The target is a nicotinamide-nucleotide amidohydrolase family protein from Pseudomonadota.

Target sequence: MQPADDARLHELTGQLAETLLGRALQLVTAESCTGGWLAKLCTDRPGSSRWFAHGVVTYSNAAKQRLLGVSETALDQDGAVSQSVVEAMASGAKADDPGVVTVAISGVAGPEGGTAEKPVGLVWCAWALPGGRIMSAAEQFAGDRDAVRRQALVLALTGLLSRLGEAPHTG

Starting antibody Fv, numbered sequentially along each chain: VH: EVQLQQSGAELVKPGASVKISCKASGYTFTNYTMNWVKQSRGKSLEWIGYINLFFDIINYNQRFKGKATLTVDKSSSTAYIQLNSLTSEDSAVYYCARNKYPDRPGMDYWGQGTSVTVSS VL: DIVMTQTTSSLSASLGDRVTISCRASQDILKNLNWYQQKPDGTVKLLLYYADDLQSGVPSRFSGSGSGTDYSLTISNLEPEDIATYYCQQMSILGSTFGGGTKLEIK

This is the structural model for those sequences.
Amino acid sequence: MQPADDARLHELTGQLAETLLGRALQLVTAESCTGGWLAKLCTDRPGSSRWFAHGVVTYSNAAKQRLLGVSETALDQDGAVSQSVVEAMASGAKADDPGVVTVAISGVAGPEGGTAEKPVGLVWCAWALPGGRIMSAAEQFAGDRDAVRRQALVLALTGLLSRLGEAPHTG
Amino acid sequence: EVQLQQSGAELVKPGASVKISCKASGYTFTNYTMNWVKQSRGKSLEWIGYINLFFDIINYNQRFKGKATLTVDKSSSTAYIQLNSLTSEDSAVYYCARNKYPDRPGMDYWGQGTSVTVSS
Amino acid sequence: DIVMTQTTSSLSASLGDRVTISCRASQDILKNLNWYQQKPDGTVKLLLYYADDLQSGVPSRFSGSGSGTDYSLTISNLEPEDIATYYCQQMSILGSTFGGGTKLEIK
């Protein structure tokens, strides 16, 4: 996929807004590598306060711990760009609120910061769904910092939309 | 109905190449990931790689880099695997299998398998 | 490489029995564990994903459990159609590996 342009990002965000409003759900975002861009996409829409509750930007490990309750152990053992940390970010952002769903994003946008195990372009997303289920996904995206961040936003938005369509069972 | 229909069995000579097709139907082909899996006779399943059609990402098992090439034809909803420089170790059944949604829920639909026999 | 180990390669049980098939990962796989059934004719079906989520259309007598490195598949009230080989699989961005399989036979 080519990196999504702004029109595509706004289109996906609009679809999410409609879905959340229809289900009487609120969104909380937890962003690292996207720097608040997802929250901006949400708040660019008039009336977003009806479905978007708040966002946090946890750009440091200390912020992930303090604001979202991510354990020091998970950060030390698995690093910030990992399944365990991004799932903890999503869980912490939900804070057991049944009316809240969350999206967490952590990744290596580049051009620096990559390793052999966590190369530039690696992005993890996690979602906390109605009923408390946590799910996650990752990919290694190509392109520069802007392209990686745009693809991370697409993964975050489409991943939540799809999982709300497959949202918990009897709940 | 989701269906993955693979091409028929192949009997080939060492050193040749073979290309196996997997035609998908019953879902939006470009919204999913297609995997390929090898099973030698009496052995376990071995993952070859995938194409994530939504993001156009190809990921190979390191053991199959150079052996296998994964491609797709989006207009015909068909995935392909090409196996090069065939040897007796490549004799196996090859499956295509779709991820339900991203890489987490596993491979929810599988093709019927394509037997490749490399004659000595 | 994450090694997936199914220590029991073959298992015999009677109809109606409860059977448990074990799978161990060489490292914590964070419940990124799927279970598959392969029938003798080669047909493969997903049974469970994310360790304990039941795939649509799979009978409720199948269940999964586990976390970290240790996982299991349980079949309650064994039926004749459950004759198959069962594979666990970890799937991550680093790649995927399958266990060696556990062949279930009914006596």

Every structure and every effect on binding here is a computational prediction, not a measurement.

## Round 1: heavy 57, light 32

Does heavy Ile57Leu with light Asn32Lys make a better, worse or equivalent binder?

A far worse binder, by prediction. In the starting design, heavy Ile57 rests against target Glu139 and Phe141, and light Asn32 hydrogen-bonds to target Gln83. The variant cannot be placed reliably on the target, so there are no new contacts to explain the drop. The starting design remains the incumbent.

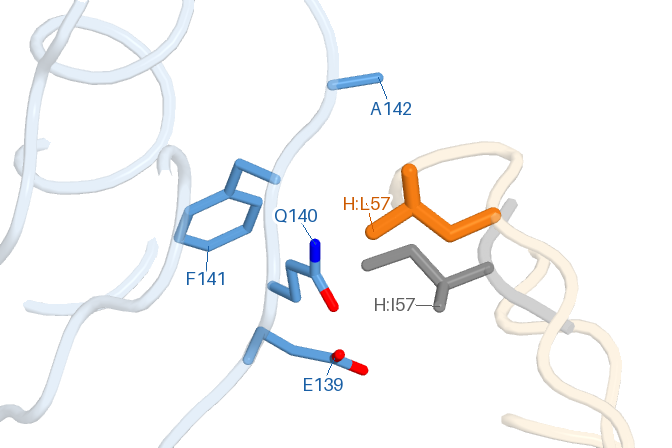
Heavy Ile57Leu near target Glu139 and Phe141, with the old side chain gray, the new one orange and target residues blue. Only one of the repeated predictions is pictured each time, with dashes for its possible hydrogen bonds; the text follows the consensus of the predictions, so the two can differ.

## Round 2: heavy 55 and 101

Would ordering heavy Phe55His with heavy Tyr101Leu give me a better binder than I have now?

No, it is predicted to be far worse. Heavy Phe55 covers a hydrophobic patch of target Phe141, Val154 and Leu155, while heavy Tyr101 lies against target Ser162 and Arg163. A more polar histidine may suit that patch poorly, but the variant's position is too uncertain to tell.

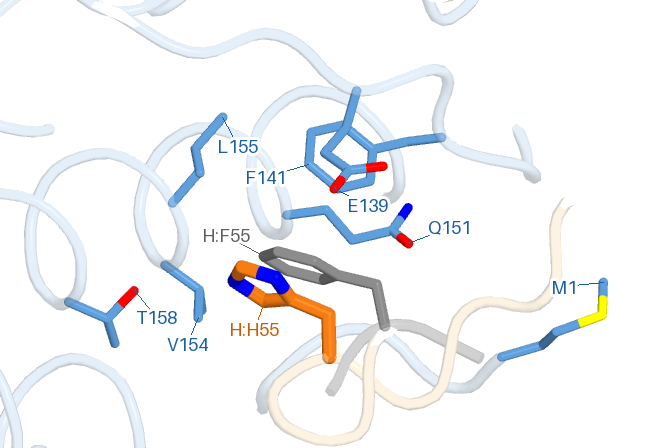
Heavy Phe55His near target Phe141, Val154 and Leu155.

## Round 3: heavy 57 and 104

Is heavy Ile57Val with heavy Arg104His an upgrade?

Yes, a predicted upgrade, and both edits carry forward. The smaller heavy Val57 keeps target Glu139 but lets go of Phe141, and heavy Tyr50 now also packs against that glutamate. Heavy Arg104 only grazes target Gln83 and Ser136, and the histidine has no lasting contact at this stage. These small shifts do not clearly explain the gain.

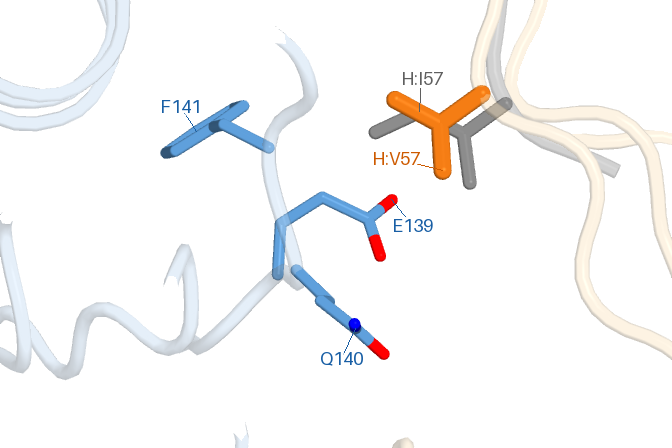
Heavy Ile57Val near target Glu139, Gln140 and Phe141.

## Round 4: heavy 55 and 102

Which way does binding move with heavy Phe55Asn and heavy Pro102Gly?

Sharply downward, in the prediction. Asparagine removes the ring from the target's hydrophobic patch. Glycine replaces a proline that touches target Leu155 and hydrogen-bonds through its backbone to target Arg163. Lost packing and a floppier CDR-H3 loop are both plausible causes, but no dependable pose emerges to check them.

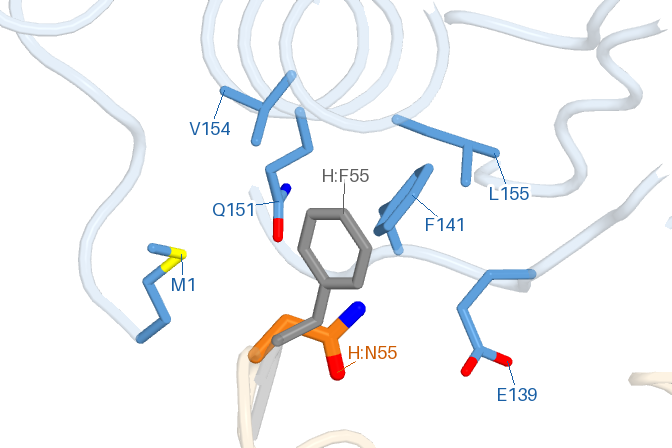
Heavy Phe55Asn, laid onto the earlier design's pose, near target Phe141, Val154 and Leu155.

## Round 5: heavy 55 and 56

Is heavy Phe55Ile with heavy Asp56His better, worse or equivalent?

Far worse, as computed. In the incumbent, heavy Asp56 sits against target Met1 and hydrogen-bonds to its backbone; the variant has no trustworthy placement. Isoleucine keeps heavy position 55 hydrophobic, so the patch may need the reach or flat face of a ring, though the neighboring edit could equally be responsible.

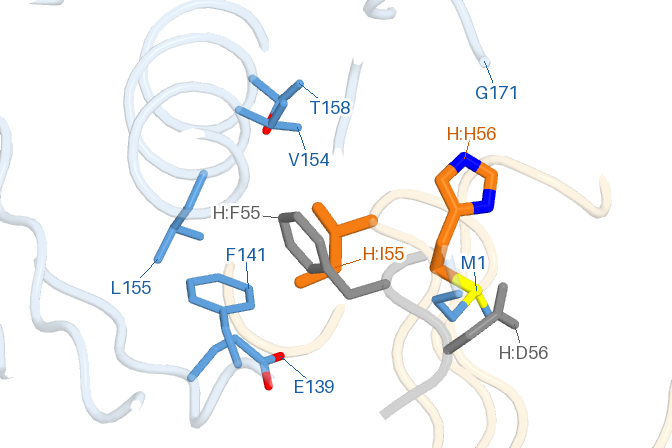
Heavy Phe55Ile and Asp56His near target Met1, Phe141, Val154 and Leu155.

## Round 6: heavy 100, light 30

Would I get a better binder by ordering heavy Lys100Asp with light Leu30Lys?

Yes, a better binder is predicted, and it becomes the incumbent. Light Leu30 leans on target Gln83 and Ser84. Lysine still lies along Gln83, bonds to it through the backbone and adds a salt bridge to target Asp78, although light Tyr50 loses touch with target Met135. The new charge pair is a likely contributor. Heavy position 100 has no steady contact before or after, but its charge reversal may also matter.

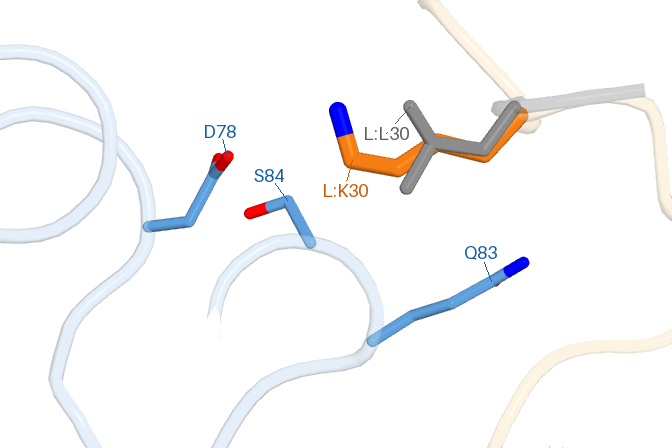
Light Leu30Lys near target Asp78, Gln83 and Ser84.

## Round 7: heavy 54, light 32

Does heavy Phe54Tyr with light Asn32Ser count as an upgrade?

No, it is a large predicted downgrade. Heavy Phe54 packs against target Val154 and Thr158; tyrosine gains a hydrogen bond to target Arg8 but gives up Thr158. The shorter light Ser32 merely brushes target Gln83, losing asparagine's hydrogen bond. The losses appear to outweigh both the new bond and added contact between light Ile93 and target Ala138.

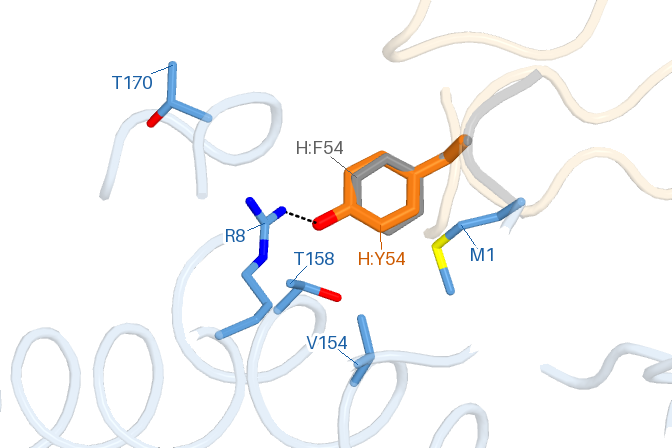
Heavy Phe54Tyr near target Arg8, Val154 and Thr158.

## Round 8: heavy 54 and 55

In which direction do heavy Phe54Glu and heavy Phe55Gln take binding?

Downward: predicted binding deteriorates. Heavy Glu54 leaves target Val154 and Thr158 and only skims Ser162. Heavy Gln55 keeps target Leu155 and hydrogen-bonds to Thr158, but loses Phe141, Gln151 and Val154. The pose shifts, moving heavy Tyr101 and Pro102 off target Leu155 and onto Trp124. Polar side chains seem poor substitutes for two rings on this largely nonpolar surface.

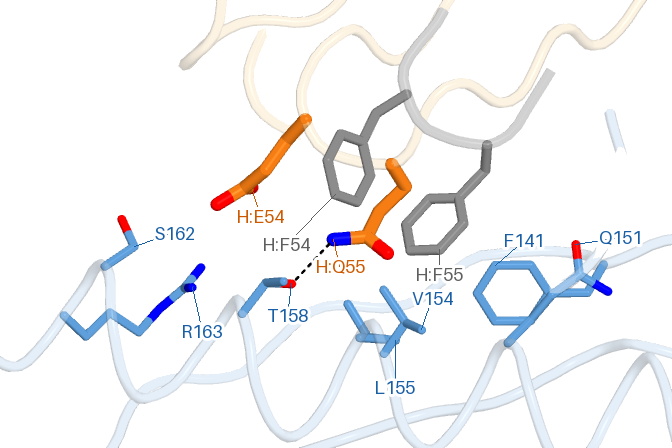
Heavy Phe54Glu and Phe55Gln near target Phe141, Val154, Leu155, Thr158 and Ser162.

## Round 9: light 30 and 50

How does light Lys30Asn with light Tyr50Asn compare: better, worse or equivalent?

It is modelled as a worse binder. Light Asn30 still touches target Gln83 but loses the backbone hydrogen bond there and the salt bridge to target Asp78. Light position 50 makes only glancing contacts with either side chain. This supports a role for lysine's length and charge, without isolating it.

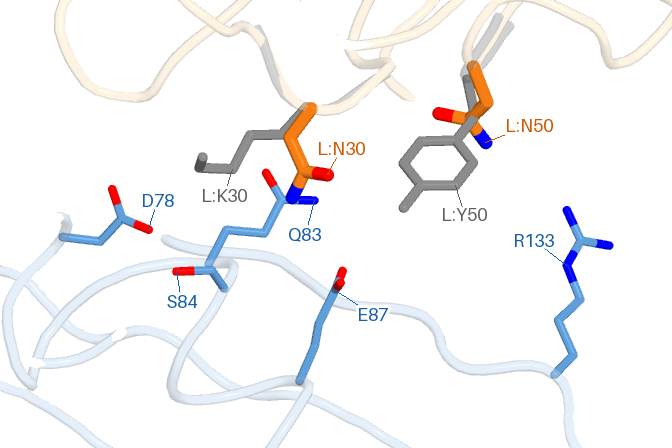
Light Lys30Asn and Tyr50Asn near target Asp78, Gln83, Glu87 and Arg133.

## Round 10: light 32 and 93

Would ordering light Asn32Tyr with light Ile93Gly improve on the incumbent?

No, binding is expected to be far worse. Light Tyr32 trades the hydrogen bond to target Gln83 for packing and bonds to target Ser136 instead. Light Ile93 rests on target Leu122 and Trp124, whereas glycine scarcely reaches Trp124. Light Leu94 picks up target Leu122 and Glu139, but the added contacts apparently cannot make up for what is removed.

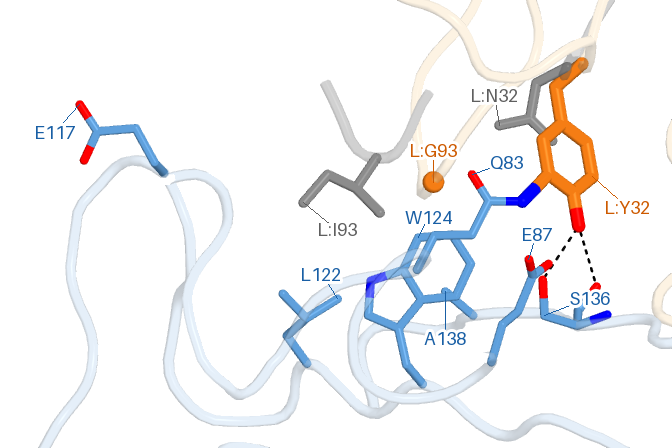
Light Asn32Tyr and Ile93Gly near target Gln83, Leu122, Trp124 and Ser136.

## Round 11: heavy 102, light 93

Is heavy Pro102Leu with light Ile93Val an upgrade?

Yes, a computed upgrade, and both edits join the incumbent. Heavy Leu102 packs against target Gly159 instead of Leu155, keeping its backbone bond to target Arg163. A helical glycine leaves room that leucine may fill well. Light Val93 meets target Ala138 and Glu139 instead of Leu122 and Trp124, and light Leu94 gains target Pro119. Heavy Tyr101 and Asp103 lose polar contacts, including Asp103's salt bridge to target Arg163, so improved fit may be the reason.

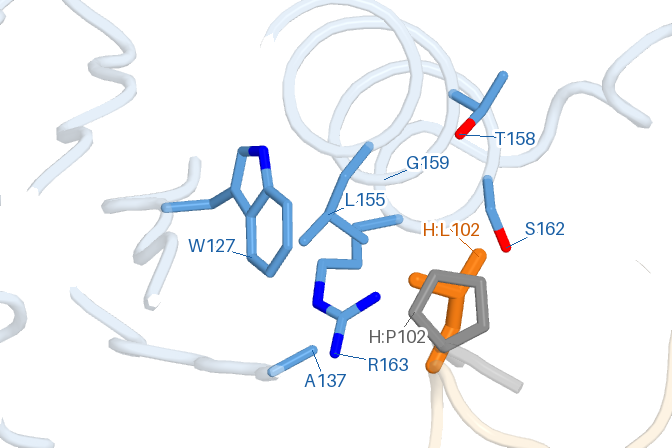
Heavy Pro102Leu near target Leu155, Gly159 and Arg163.

## Round 12: heavy 57 and 102

Which way does binding go with heavy Val57Ile and heavy Leu102Pro?

Steeply downward, by prediction. Both edits restore starting residues. Heavy position 57 touches target Glu139 and Phe141 either way here, while the proline returns to target Leu155 and loses Gly159 and the Arg163 bond. Elsewhere, light Asp53 gains a salt bridge to target Arg133, but heavy Tyr50, heavy Phe54 and light Leu94 lose packing. The contacts suggest that heavy Leu102 matters, though the two reversions are not tested apart.

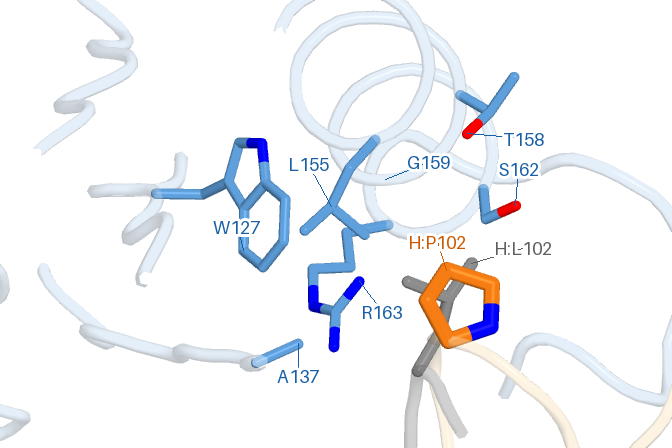
Heavy Leu102Pro near target Leu155, Gly159 and Arg163.

## Round 13: heavy 50 and 52

Does heavy Tyr50His with heavy Asn52Lys bind better, worse or about the same?

Far worse, in the prediction. Heavy Tyr50 and Asn52 both hydrogen-bond to target Glu139. Lysine forms a salt bridge with that glutamate, but histidine has no stable contact, and heavy Val57 loses the glutamate too. Well-placed neutral donors seem to serve this carboxylate better than a flexible positive charge.

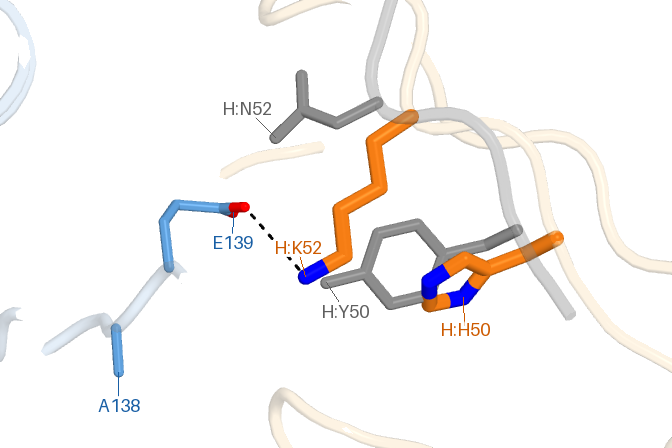
Heavy Tyr50His and Asn52Lys near target Ala138 and Glu139.

## Round 14: heavy 99 and 105

If I order heavy Asn99Arg with heavy Pro105Asn, do I get a better binder?

Yes, predicted binding is better, and this is the new incumbent. Neither old residue holds the target, and of the new ones only heavy Asn105 grazes target Arg163. The gain appears at heavy Asp103, which now forms a salt bridge with target Arg133, lies against Met135 and pairs backbone to backbone with Ser136. The edits probably act indirectly, reshaping CDR-H3 to meet this target strand.

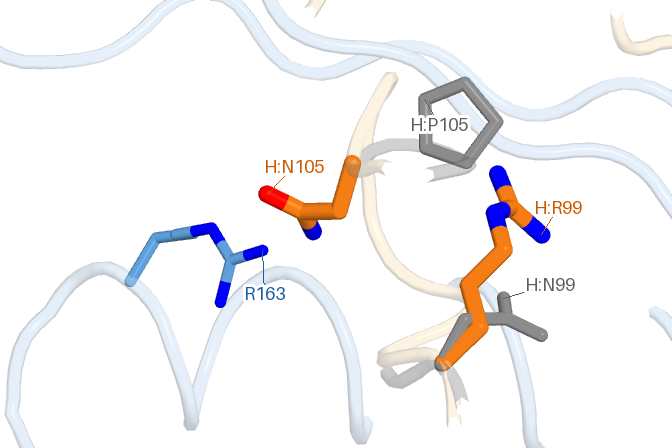
Heavy Asn99Arg and Pro105Asn with target Arg163.

## Round 15: heavy 100, light 93

Would heavy Asp100Thr with light Val93Ile be an upgrade?

No, a predicted downgrade. Light position 93 contacts target Leu122, Ala138 and Glu139 with either side chain. Heavy Asp100 only brushes target Arg163, and threonine has no lasting contact, yet heavy Asp103 loses its hold on target Arg133, Met135 and Ser136. Heavy Asp100 may help shape the loop, although an effect of the bulkier isoleucine cannot be excluded.

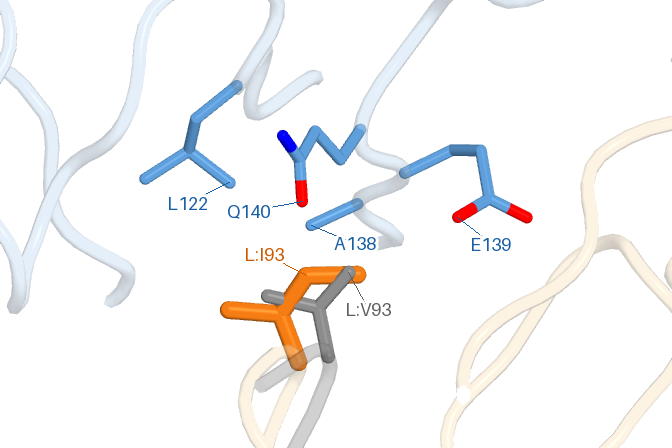
Light Val93Ile near target Leu122, Ala138 and Glu139.

## Round 16: heavy 103, light 32

In which direction does binding change with heavy Asp103Ser and light Asn32His?

Downward: modelled binding weakens, and the incumbent stays. Light His32 preserves the hydrogen bond to target Gln83. Heavy Ser103 loses aspartate's salt bridge to target Arg133, its packing on Met135 and its bonds to Ser136. Next to it, heavy His104 leaves target Gln83 and Glu87 for Trp124. Losing the aspartate is the likelier cause.

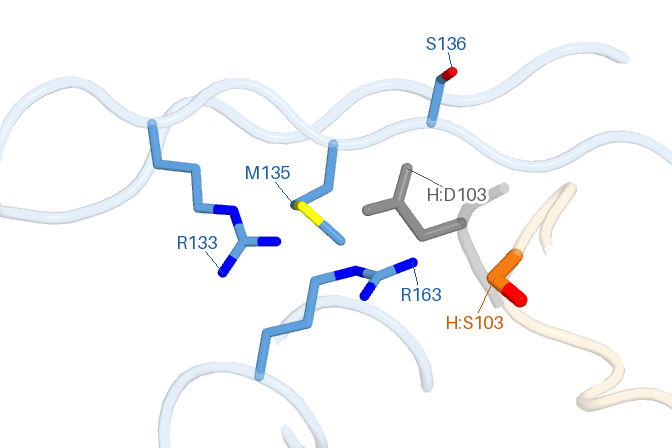
Heavy Asp103Ser near target Arg133, Met135 and Ser136.

## What does this target want from a binder?

The best design is the one from round 14, predicted to bind far better than the start and with a confidently modelled interface. It carries heavy Ile57Val, Asn99Arg, Lys100Asp, Pro102Leu, Arg104His and Pro105Asn, plus light Leu30Lys and Ile93Val.

Final sequence: VH: EVQLQQSGAELVKPGASVKISCKASGYTFTNYTMNWVKQSRGKSLEWIGYINLFFDVINYNQRFKGKATLTVDKSSSTAYIQLNSLTSEDSAVYYCARRDYLDHNGMDYWGQGTSVTVSS VL: DIVMTQTTSSLSASLGDRVTISCRASQDIKKNLNWYQQKPDGTVKLLLYYADDLQSGVPSRFSGSGSGTDYSLTISNLEPEDIATYYCQQMSVLGSTFGGGTKLEIK

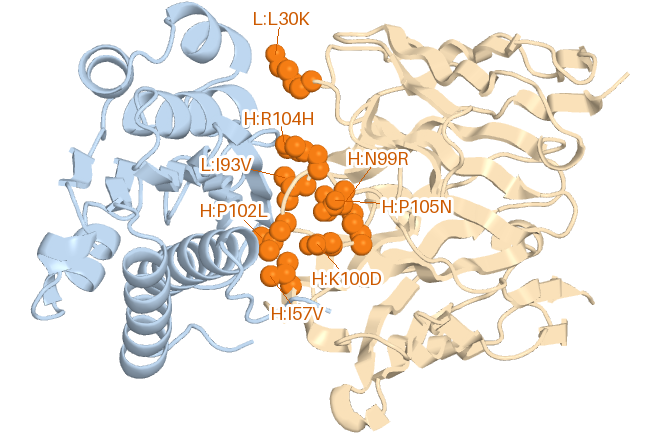
The final complex, with the target pale blue, the binder pale orange and side chains that differ from the start as orange spheres.

Because the edits come in pairs, preferences at single positions are inferences. In CDR-H2, the predictions favor phenylalanines at heavy 54 and 55 over target Phe141, Val154, Leu155 and Thr158. They also favor neutral hydrogen-bond donors, heavy Tyr50 and Asn52, around target Glu139, with a compact heavy Val57 alongside.

In CDR-H3, they favor leucine at heavy 102 over target Gly159 and aspartate at heavy 103 against target Arg133 and its strand. Heavy His104 ends up hydrogen-bonding to target Glu87 and Ser136. Heavy Arg99, Asp100 and Asn105 hardly touch the target but may support this arrangement.

On the light chain, they favor a long positive side chain at 30 for target Asp78, asparagine at 32 for target Gln83, and a small branched hydrophobic one at 93 for target Leu122, Ala138 and Glu139.

The predictions argue against replacing the paired phenylalanines, trading the neutral donors for a charge, stripping light 93 to glycine, or disturbing heavy 100, 102 and 103 in the reshaped loop. A new hydrogen bond or salt bridge is no assurance of better predicted binding when established contacts are lost along the way.